# Reading a nanobody interface on an XRE family regulator, one substitution at a time

The target is an XRE family transcriptional regulator from Bacteroidaceae, possibly just one domain of it. Proteins of this family typically bind DNA through a helix-turn-helix fold.

Target sequence: MDLKVKDLIKQKGMTMQQFAEMLGVTRDTLTRNINGNPTLETLERIANALEVDIAELFVRNTPDSEVNGYVKVKGTLYEVHSFEDLRKLLEMDV

The binder is a nanobody, numbered sequentially along the chain shown rather than by an antibody scheme.

Starting design: QVQLQESGGGLVQAGGSLRLSCAASGTISKFYAMGWYRQAPGKERELVAGIYSRGNTLYADSVKSRFTISRDNAKNTVYLQMNSLKPEDTAVYYCAAFEAGPSGNSYWGQGTQVTVSS

In silico complex, binder last:
Amino acid sequence: MDLKVKDLIKQKGMTMQQFAEMLGVTRDTLTRNINGNPTLETLERIANALEVDIAELFVRNTPDSEVNGYVKVKGTLYEVHSFEDLRKLLEMDV
Amino acid sequence: QVQLQESGGGLVQAGGSLRLSCAASGTISKFYAMGWYRQAPGKERELVAGIYSRGNTLYADSVKSRFTISRDNAKNTVYLQMNSLKPEDTAVYYCAAFEAGPSGNSYWGQGTQVTVSS
Repeated sequence: MDLKVKDLIKQKGMTMQQFAEMLGVTRDTLTRNINGNPTLETLERIANALEVDIAELFVRNTPDSEVNGYVKVKGTLYEVHSFEDLRKLLEMDV
Repeated sequence: QVQLQESGGGLVQAGGSLRLSCAASGTISKFYAMGWYRQAPGKERELVAGIYSRGNTLYADSVKSRFTISRDNAKNTVYLQMNSLKPEDTAVYYCAAFEAGPSGNSYWGQGTQVTVSS
């Protein structure tokens, strides 16, 4: 199980020590959780504190999305991940 | 440079309620997280409740459904509503705030005593 929690913490501009304090655990405990096989409850606490979906904690072993990017339509920004997403945007009644 | 001031602690009978306040001397919207922690004699400090930049909250299992953390950005204040208090909630309660960013700081209040008698 590969987790990208360290990268997410860094993206939020925090250290491992700061994030551990925010969770109410030691840095050593946080490190063991990130490098081991934490419980679902532990992963939910981490994801909640990072304000991300739990799925975002995992390193995905998948190819890049067919489509990846953003399209601005009448001032609204839409994130797209597939040709289906693009097709839906073309079919919008805006 | 930010100062955190706790208030609202005291002595209360079991089953009672208290509301803790944590006033910040500066704008709290710059903090990624704020929270309440507690430490009883002979025990390690533990997280009680946290509130994060987008409003997500986290609670210790021992206080779930009894305690509620909330934030008032206009007053630069974070609150902890504590209901159905138990003797095991007796501790010094600390407010903390955490800055995001490469050189972000952690700030802690001086603590306020909460004592729950049976």

All the structures and binding changes here are computed by a model; none of them has been measured.

In the starting model, the nanobody sits on a surface built mostly from target helices. CDR1 supplies Tyr32, which lies against the target's Lys12, Met14 and Met22 while its side chain hydrogen-bonds to the backbone of Ala49 and Leu50. CDR2 covers the stretch from Arg45 to Glu51: Tyr52 rests on Met22, Ala49 and Glu51, Ser53 hydrogen-bonds to Glu51, Asn56 bonds to Asn48, and Leu58 leans on Arg45. In CDR3, Phe98 sits against Glu21 and Met22. Two spots look less comfortable, with like charges close together: binder Arg54 near target Lys12, and binder Asp61 near target Glu41.

Each round below modifies the best design so far, which I'll call the template.

## 1. Y52G

Under Y52G, the interface with the target is predicted to become weaker, so the template stays as it is. Tyr52 is the CDR2 aromatic that touches Met22, Ala49 and Glu51. Glycine has no side chain to replace those contacts, which probably accounts for the loss. The model doesn't settle on a trustworthy placement for the variant, so its new contacts can't be read.

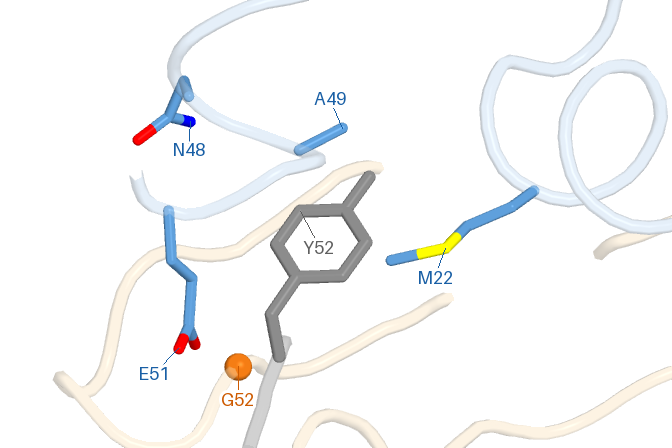
Close-up of Y52G, with the old side chain in gray, the new residue in orange and target residues Met22, Asn48, Ala49 and Glu51 in blue. Dashes in these pictures mark polar contacts in a single prediction; the discussion ignores those that don't recur across predictions.

## 2. Y32N

In comparison to the template, the binder carrying Y32N shows a predicted loss of affinity for the target, and it is not carried forward. Tyr32 in CDR1 combines contact with Lys12, Met14 and Met22 with hydrogen bonds to the backbone of Ala49 and Leu50. Asparagine is polar but much smaller and not aromatic, so it likely can't cover the two methionines as well. Again, the variant's own pose is too uncertain to interpret.

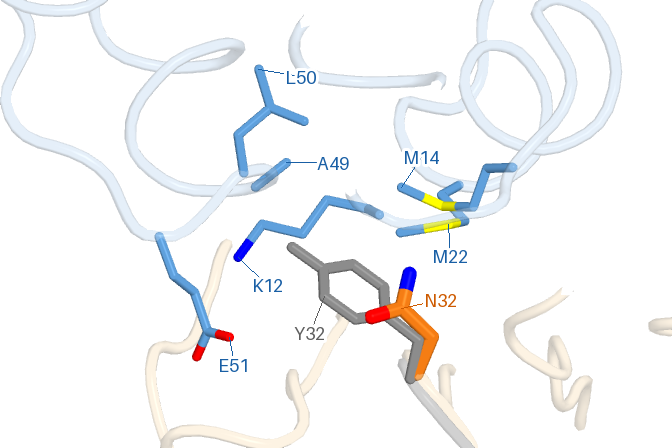
Close-up of Y32N, laid onto the earlier design's pose, with target residues Lys12, Met14, Met22, Ala49, Leu50 and Glu51.

## 3. Y32N/Y59R

If I had to sum up the prediction for Y32N/Y59R in a word, it'd be worse. The template keeps both tyrosines. Tyr32 has the broad set of contacts described above, whereas Tyr59, in CDR2, only grazes the target's Arg45. Y32N is already predicted to hurt by itself, and adding Y59R doesn't rescue it. An arginine at 59 could bring positive charge towards Arg45, but without a reliable pose its share of the loss stays unknown.

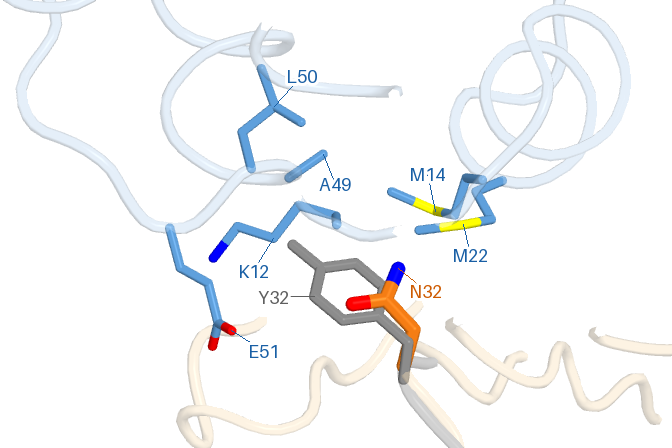
Close-up of Y32N from this pair, laid onto the earlier design's pose, with target residues Lys12, Met14, Met22, Ala49, Leu50 and Glu51.

## 4. N56L

Under N56L, the interface with the target is expected to become weaker, and the template is unchanged. Asn56 in CDR2 hydrogen-bonds through its side chain to both the backbone and the side chain of Asn48, and through its own backbone to Glu51. Leucine is similar in size, but its side chain can't hydrogen-bond, which is a plausible reason for the loss. No dependable placement emerges for Leu56.

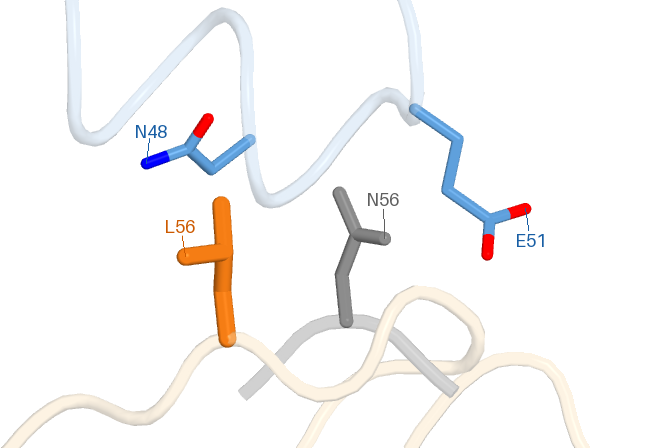
Close-up of N56L, with target residues Asn48 and Glu51.

## 5. Y52F/G55P

In comparison to the template, the binder carrying Y52F/G55P shows a predicted gain in affinity for the target, and it becomes the new template. Phe52 still rests on Ala49 and Glu51 but no longer on Met22. Pro55 gives up Gly55's backbone hydrogen bond to Glu51 and just grazes that residue. Elsewhere, Tyr37 now contacts Met22 and hydrogen-bonds to its backbone, and Tyr59 gains a backbone hydrogen bond to Arg45, while Tyr32 loses its bond to the backbone of Leu50. The two substitutions arrive together, so neither can claim the gain yet.

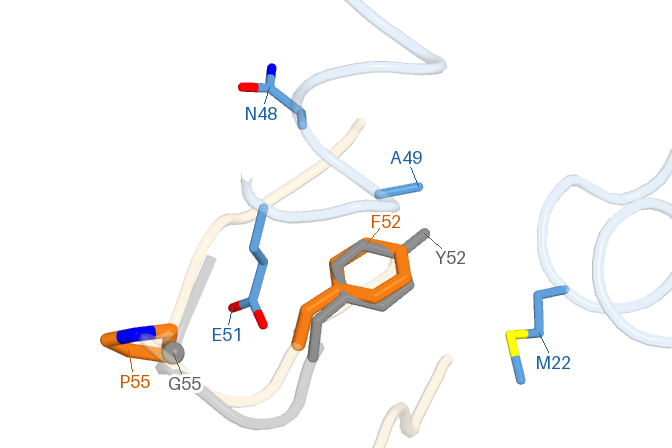
Close-up of Y52F and G55P, with target residues Met22, Asn48, Ala49 and Glu51.

## 6. T57L/Y59T

If I had to sum up the prediction for T57L/Y59T in a word, it'd be worse, and by a wide margin. The template stands. In it, Thr57 hardly meets Asn48, and Tyr59 contributes a backbone hydrogen bond to Arg45. Those modest contacts don't explain so large a drop, the variant's pose is unreliable, and the pair can't be separated here.

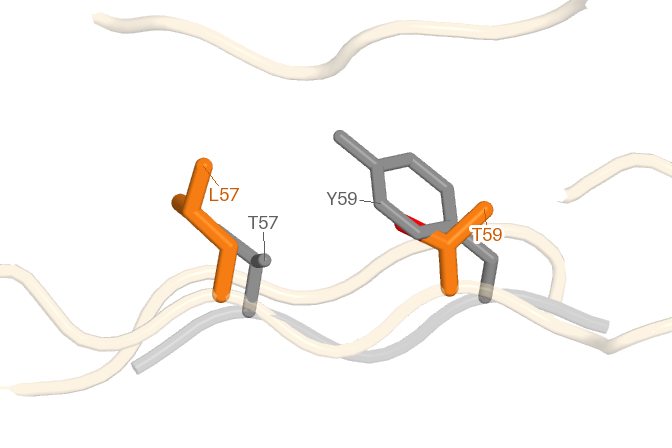
Close-up of T57L and Y59T, with no target residue close enough to be drawn.

## 7. Y59D

Under Y59D, the interface with the target is predicted to become weaker, so Tyr59 stays. Aspartate's negative charge might look attractive near Arg45, yet the prediction goes the other way. Tyr59's listed bond to Arg45 comes from its backbone, so the contacts don't show what the tyrosine side chain adds. The variant has no trustworthy pose to fill that gap.

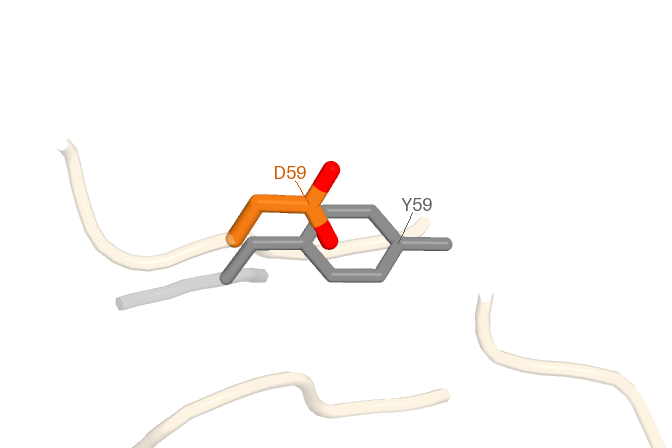
Close-up of Y59D, with no target residue close enough to be drawn.

## 8. R54K

In comparison to the template, the binder carrying R54K shows about the same predicted affinity for the target, and Arg54 is retained. Both residues contact Glu51 and hydrogen-bond to its backbone with side chain and backbone alike. Lysine also keeps the positive charge beside this acidic residue, which probably explains the tie. Phe52 regains contact with Met22, with no clear benefit.

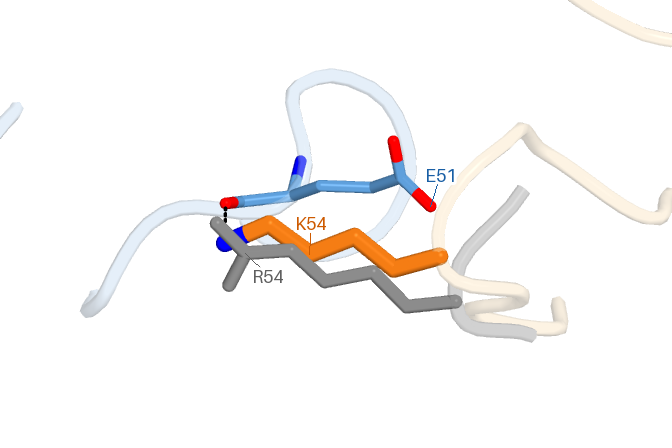
Close-up of R54K, with target residue Glu51.

## 9. Y59W

If I had to sum up the prediction for Y59W in a word, it'd be worse, again by a large amount. The template keeps Tyr59 and its backbone bond to Arg45. Tryptophan is aromatic too, so aromaticity alone evidently isn't enough at this position; its greater bulk may be a problem. That is only an inference, because the model can't place Trp59 with confidence.

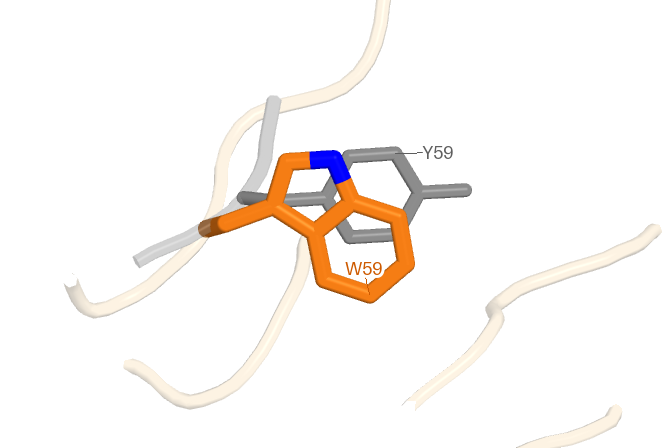
Close-up of Y59W, with no target residue close enough to be drawn.

## 10. S53T

Under S53T, the interface with the target is predicted to become neither stronger nor weaker, and the template is kept. Ser53 hydrogen-bonds to Glu51 through both side chain and backbone, and Thr53 does the same. The shared hydroxyl group likely makes them interchangeable. Small new contacts, Phe52 with Met22 and Leu58 with Asn48, don't shift the result.

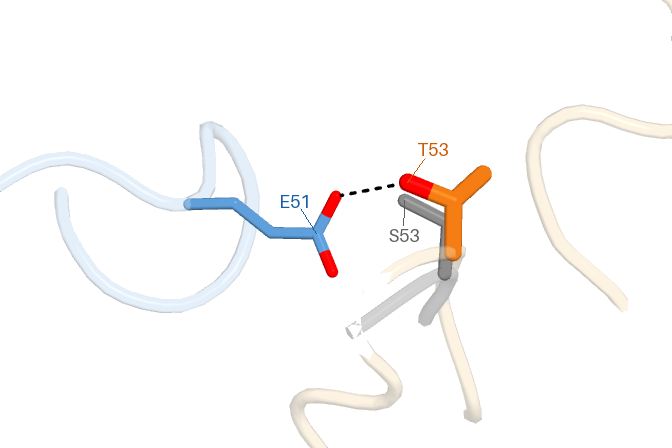
Close-up of S53T, with target residue Glu51.

## 11. F98M

In comparison to the template, the binder carrying F98M shows a large predicted loss of affinity for the target, so Phe98 remains. This CDR3 residue sits against Glu21 and Met22. Methionine is also hydrophobic but has no aromatic ring, which suggests that the flat ring matters here. The pose with Met98 is too uncertain to show what replaces it.

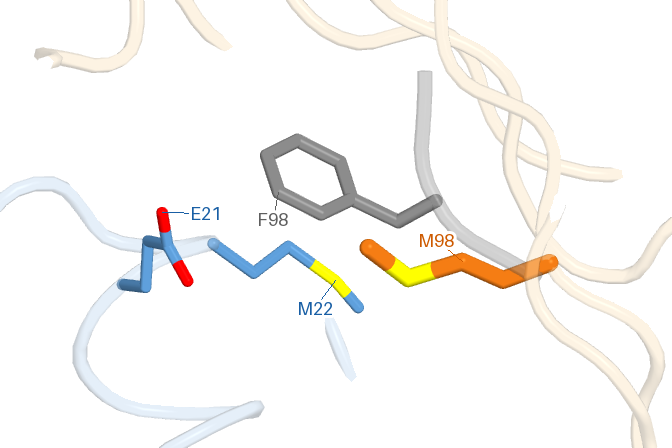
Close-up of F98M, with target residues Glu21 and Met22.

## 12. L58I

If I had to sum up the prediction for L58I in a word, it'd be better, and by a large margin; this becomes the new template. Leu58 touches only Arg45, while Ile58 touches Arg45 and Asn48. Isoleucine is equally greasy but differently branched, and that shape may suit the spot better. Around it, Asp61 forms a salt bridge with Arg45 and Pro102 meets Gly13. In exchange, Tyr32 loses contact with Lys12 and Asn56 loses its backbone bond to Glu51.

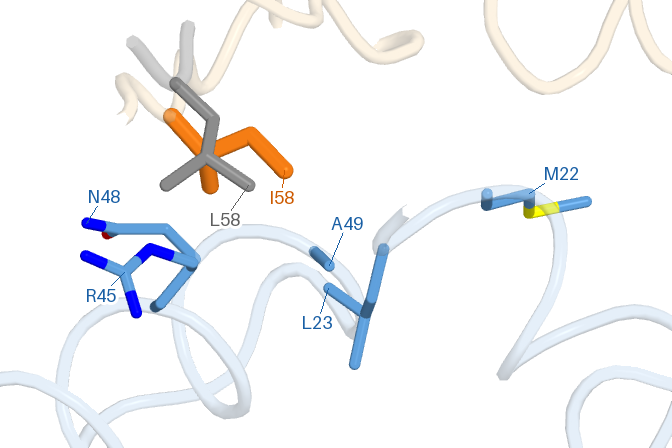
Close-up of L58I, with target residues Met22, Leu23, Arg45, Asn48 and Ala49.

## 13. T57I

Under T57I, the interface with the target is predicted to become much weaker, and the template keeps Thr57. Either residue merely skims Asn48, so the greasier side chain gains no visible contact. Gly101 does lose a backbone hydrogen bond to Gln18, but that seems too little to account for the size of the drop.

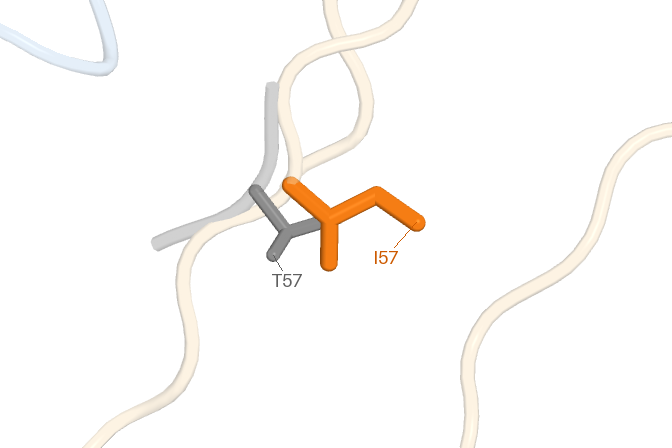
Close-up of T57I, with no target residue close enough to be drawn.

## 14. P55G

In comparison to the template, the binder carrying P55G shows a predicted gain in affinity for the target, and it is the new template. This restores the starting residue at 55, along with its backbone hydrogen bond to Glu51, which Pro55 lacked. That bond is the likeliest reason for the gain. Asn56 also switches from the backbone of Asn48 to its side chain. By inference, Y52F was probably the helpful half of the earlier pair, though the surroundings have changed since then.

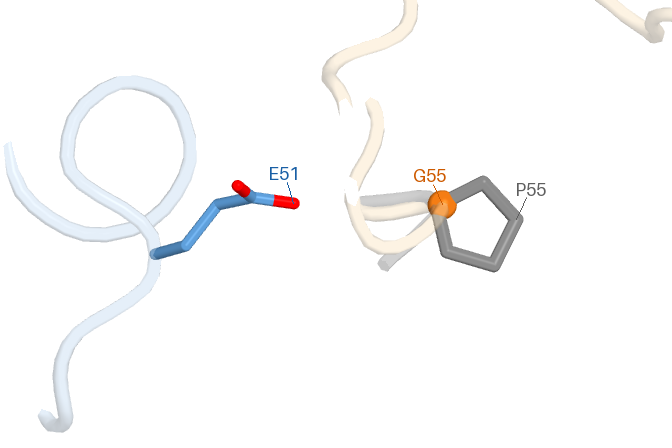
Close-up of P55G, with target residue Glu51.

## 15. R54K/T57I

If I had to sum up the prediction for R54K/T57I in a word, it'd be worse, and the template holds. Lys54 keeps its contacts with Glu51 but lies near the like-charged Lys12; Ile57 still only skims Asn48. Since R54K was neutral alone and T57I harmful alone, both on earlier templates, Ile57 is the likelier culprit.

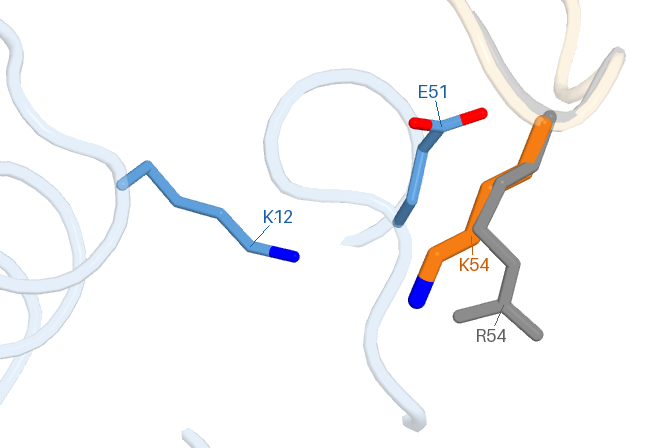
Close-up of R54K from this pair, with target residues Lys12 and Glu51.

## 16. T57I/S106N

Under T57I/S106N, the interface with the target is predicted to become far weaker, so neither substitution is adopted. Asn106 in CDR3 preserves Ser106's hydrogen bond to Glu21, as both side chains are polar. Tyr37 loses contact with Gly24, and Gly104 loses its backbone bond to Gln18. Ile57 is again a likely contributor, while S106N remains untested alone.

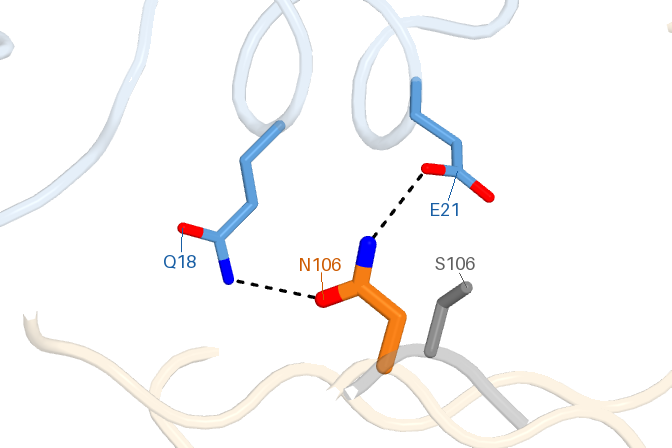
Close-up of S106N from this pair, with target residues Gln18 and Glu21.

## 17. R54K/Y59D

In comparison to the template, the binder carrying R54K/Y59D shows a predicted loss of affinity for the target, and it is set aside. Lys54 retains its contacts with Glu51, and Asp59 even retains the backbone bond to Arg45. That bond therefore can't be all that Tyr59 provides. The contacts don't reveal the rest.

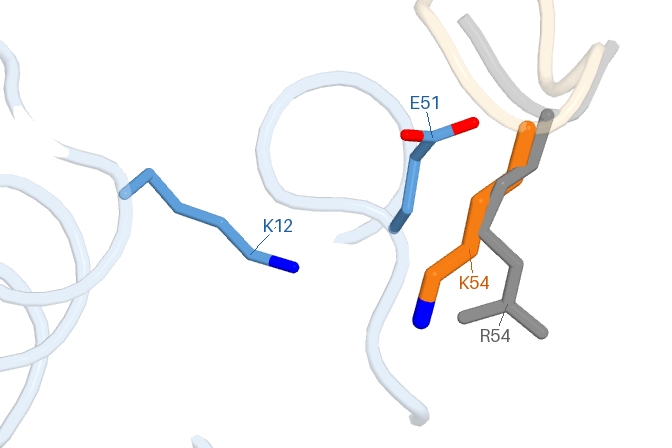
Close-up of R54K from this pair, with target residues Lys12 and Glu51.

## 18. R54K

If I had to sum up the prediction for R54K in a word, it'd be neutral, and Arg54 stays. On this template too, lysine preserves the contact and backbone bond with Glu51. It also lies near Lys12, but any cost from that like charge appears too small to matter.

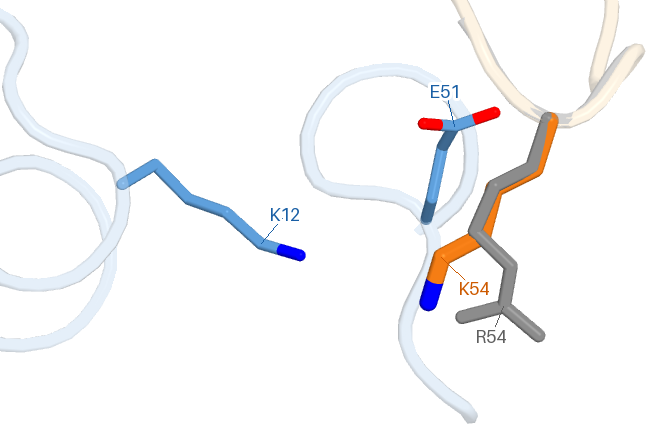
Close-up of R54K, with target residues Lys12 and Glu51.

## The final design and what this target wants

The best design carries Y52F and L58I relative to the start, and its predicted binding is far better. The model is moderately confident in this interface.

Final design: QVQLQESGGGLVQAGGSLRLSCAASGTISKFYAMGWYRQAPGKERELVAGIFSRGNTIYADSVKSRFTISRDNAKNTVYLQMNSLKPEDTAVYYCAAFEAGPSGNSYWGQGTQVTVSS

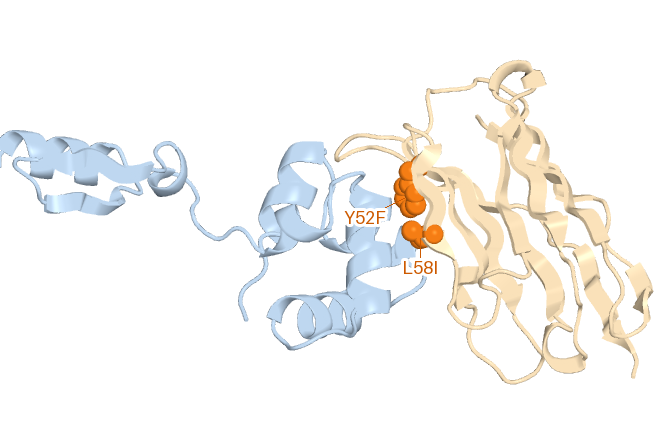
The whole final complex, with the target in pale blue, the binder in pale orange and the side chains that differ from the start as orange spheres.

The predictions favor aromatic side chains against the target's methionine-lined surface: Tyr32 by Met14 and Met22, and Phe98 by Glu21 and Met22. Position 52 also seems to want an aromatic, since glycine loses; phenylalanine looks preferable to tyrosine, but it was only tried alongside G55P.

Around Glu51, they favor a hydroxyl at 53 (serine or threonine), a positive charge at 54 (arginine or lysine), and glycine rather than proline at 55. Asn56 should stay polar to serve Asn48. At 58, isoleucine is clearly preferred to leucine, beside Arg45 and Asn48.

Avoid a greasy residue at 57: isoleucine loses alone, and leucine was only seen in a losing pair. Keep Tyr59 as well, since aspartate and tryptophan both lose alone, even though its visible contacts don't explain why. Asparagine at 106 remains an open question.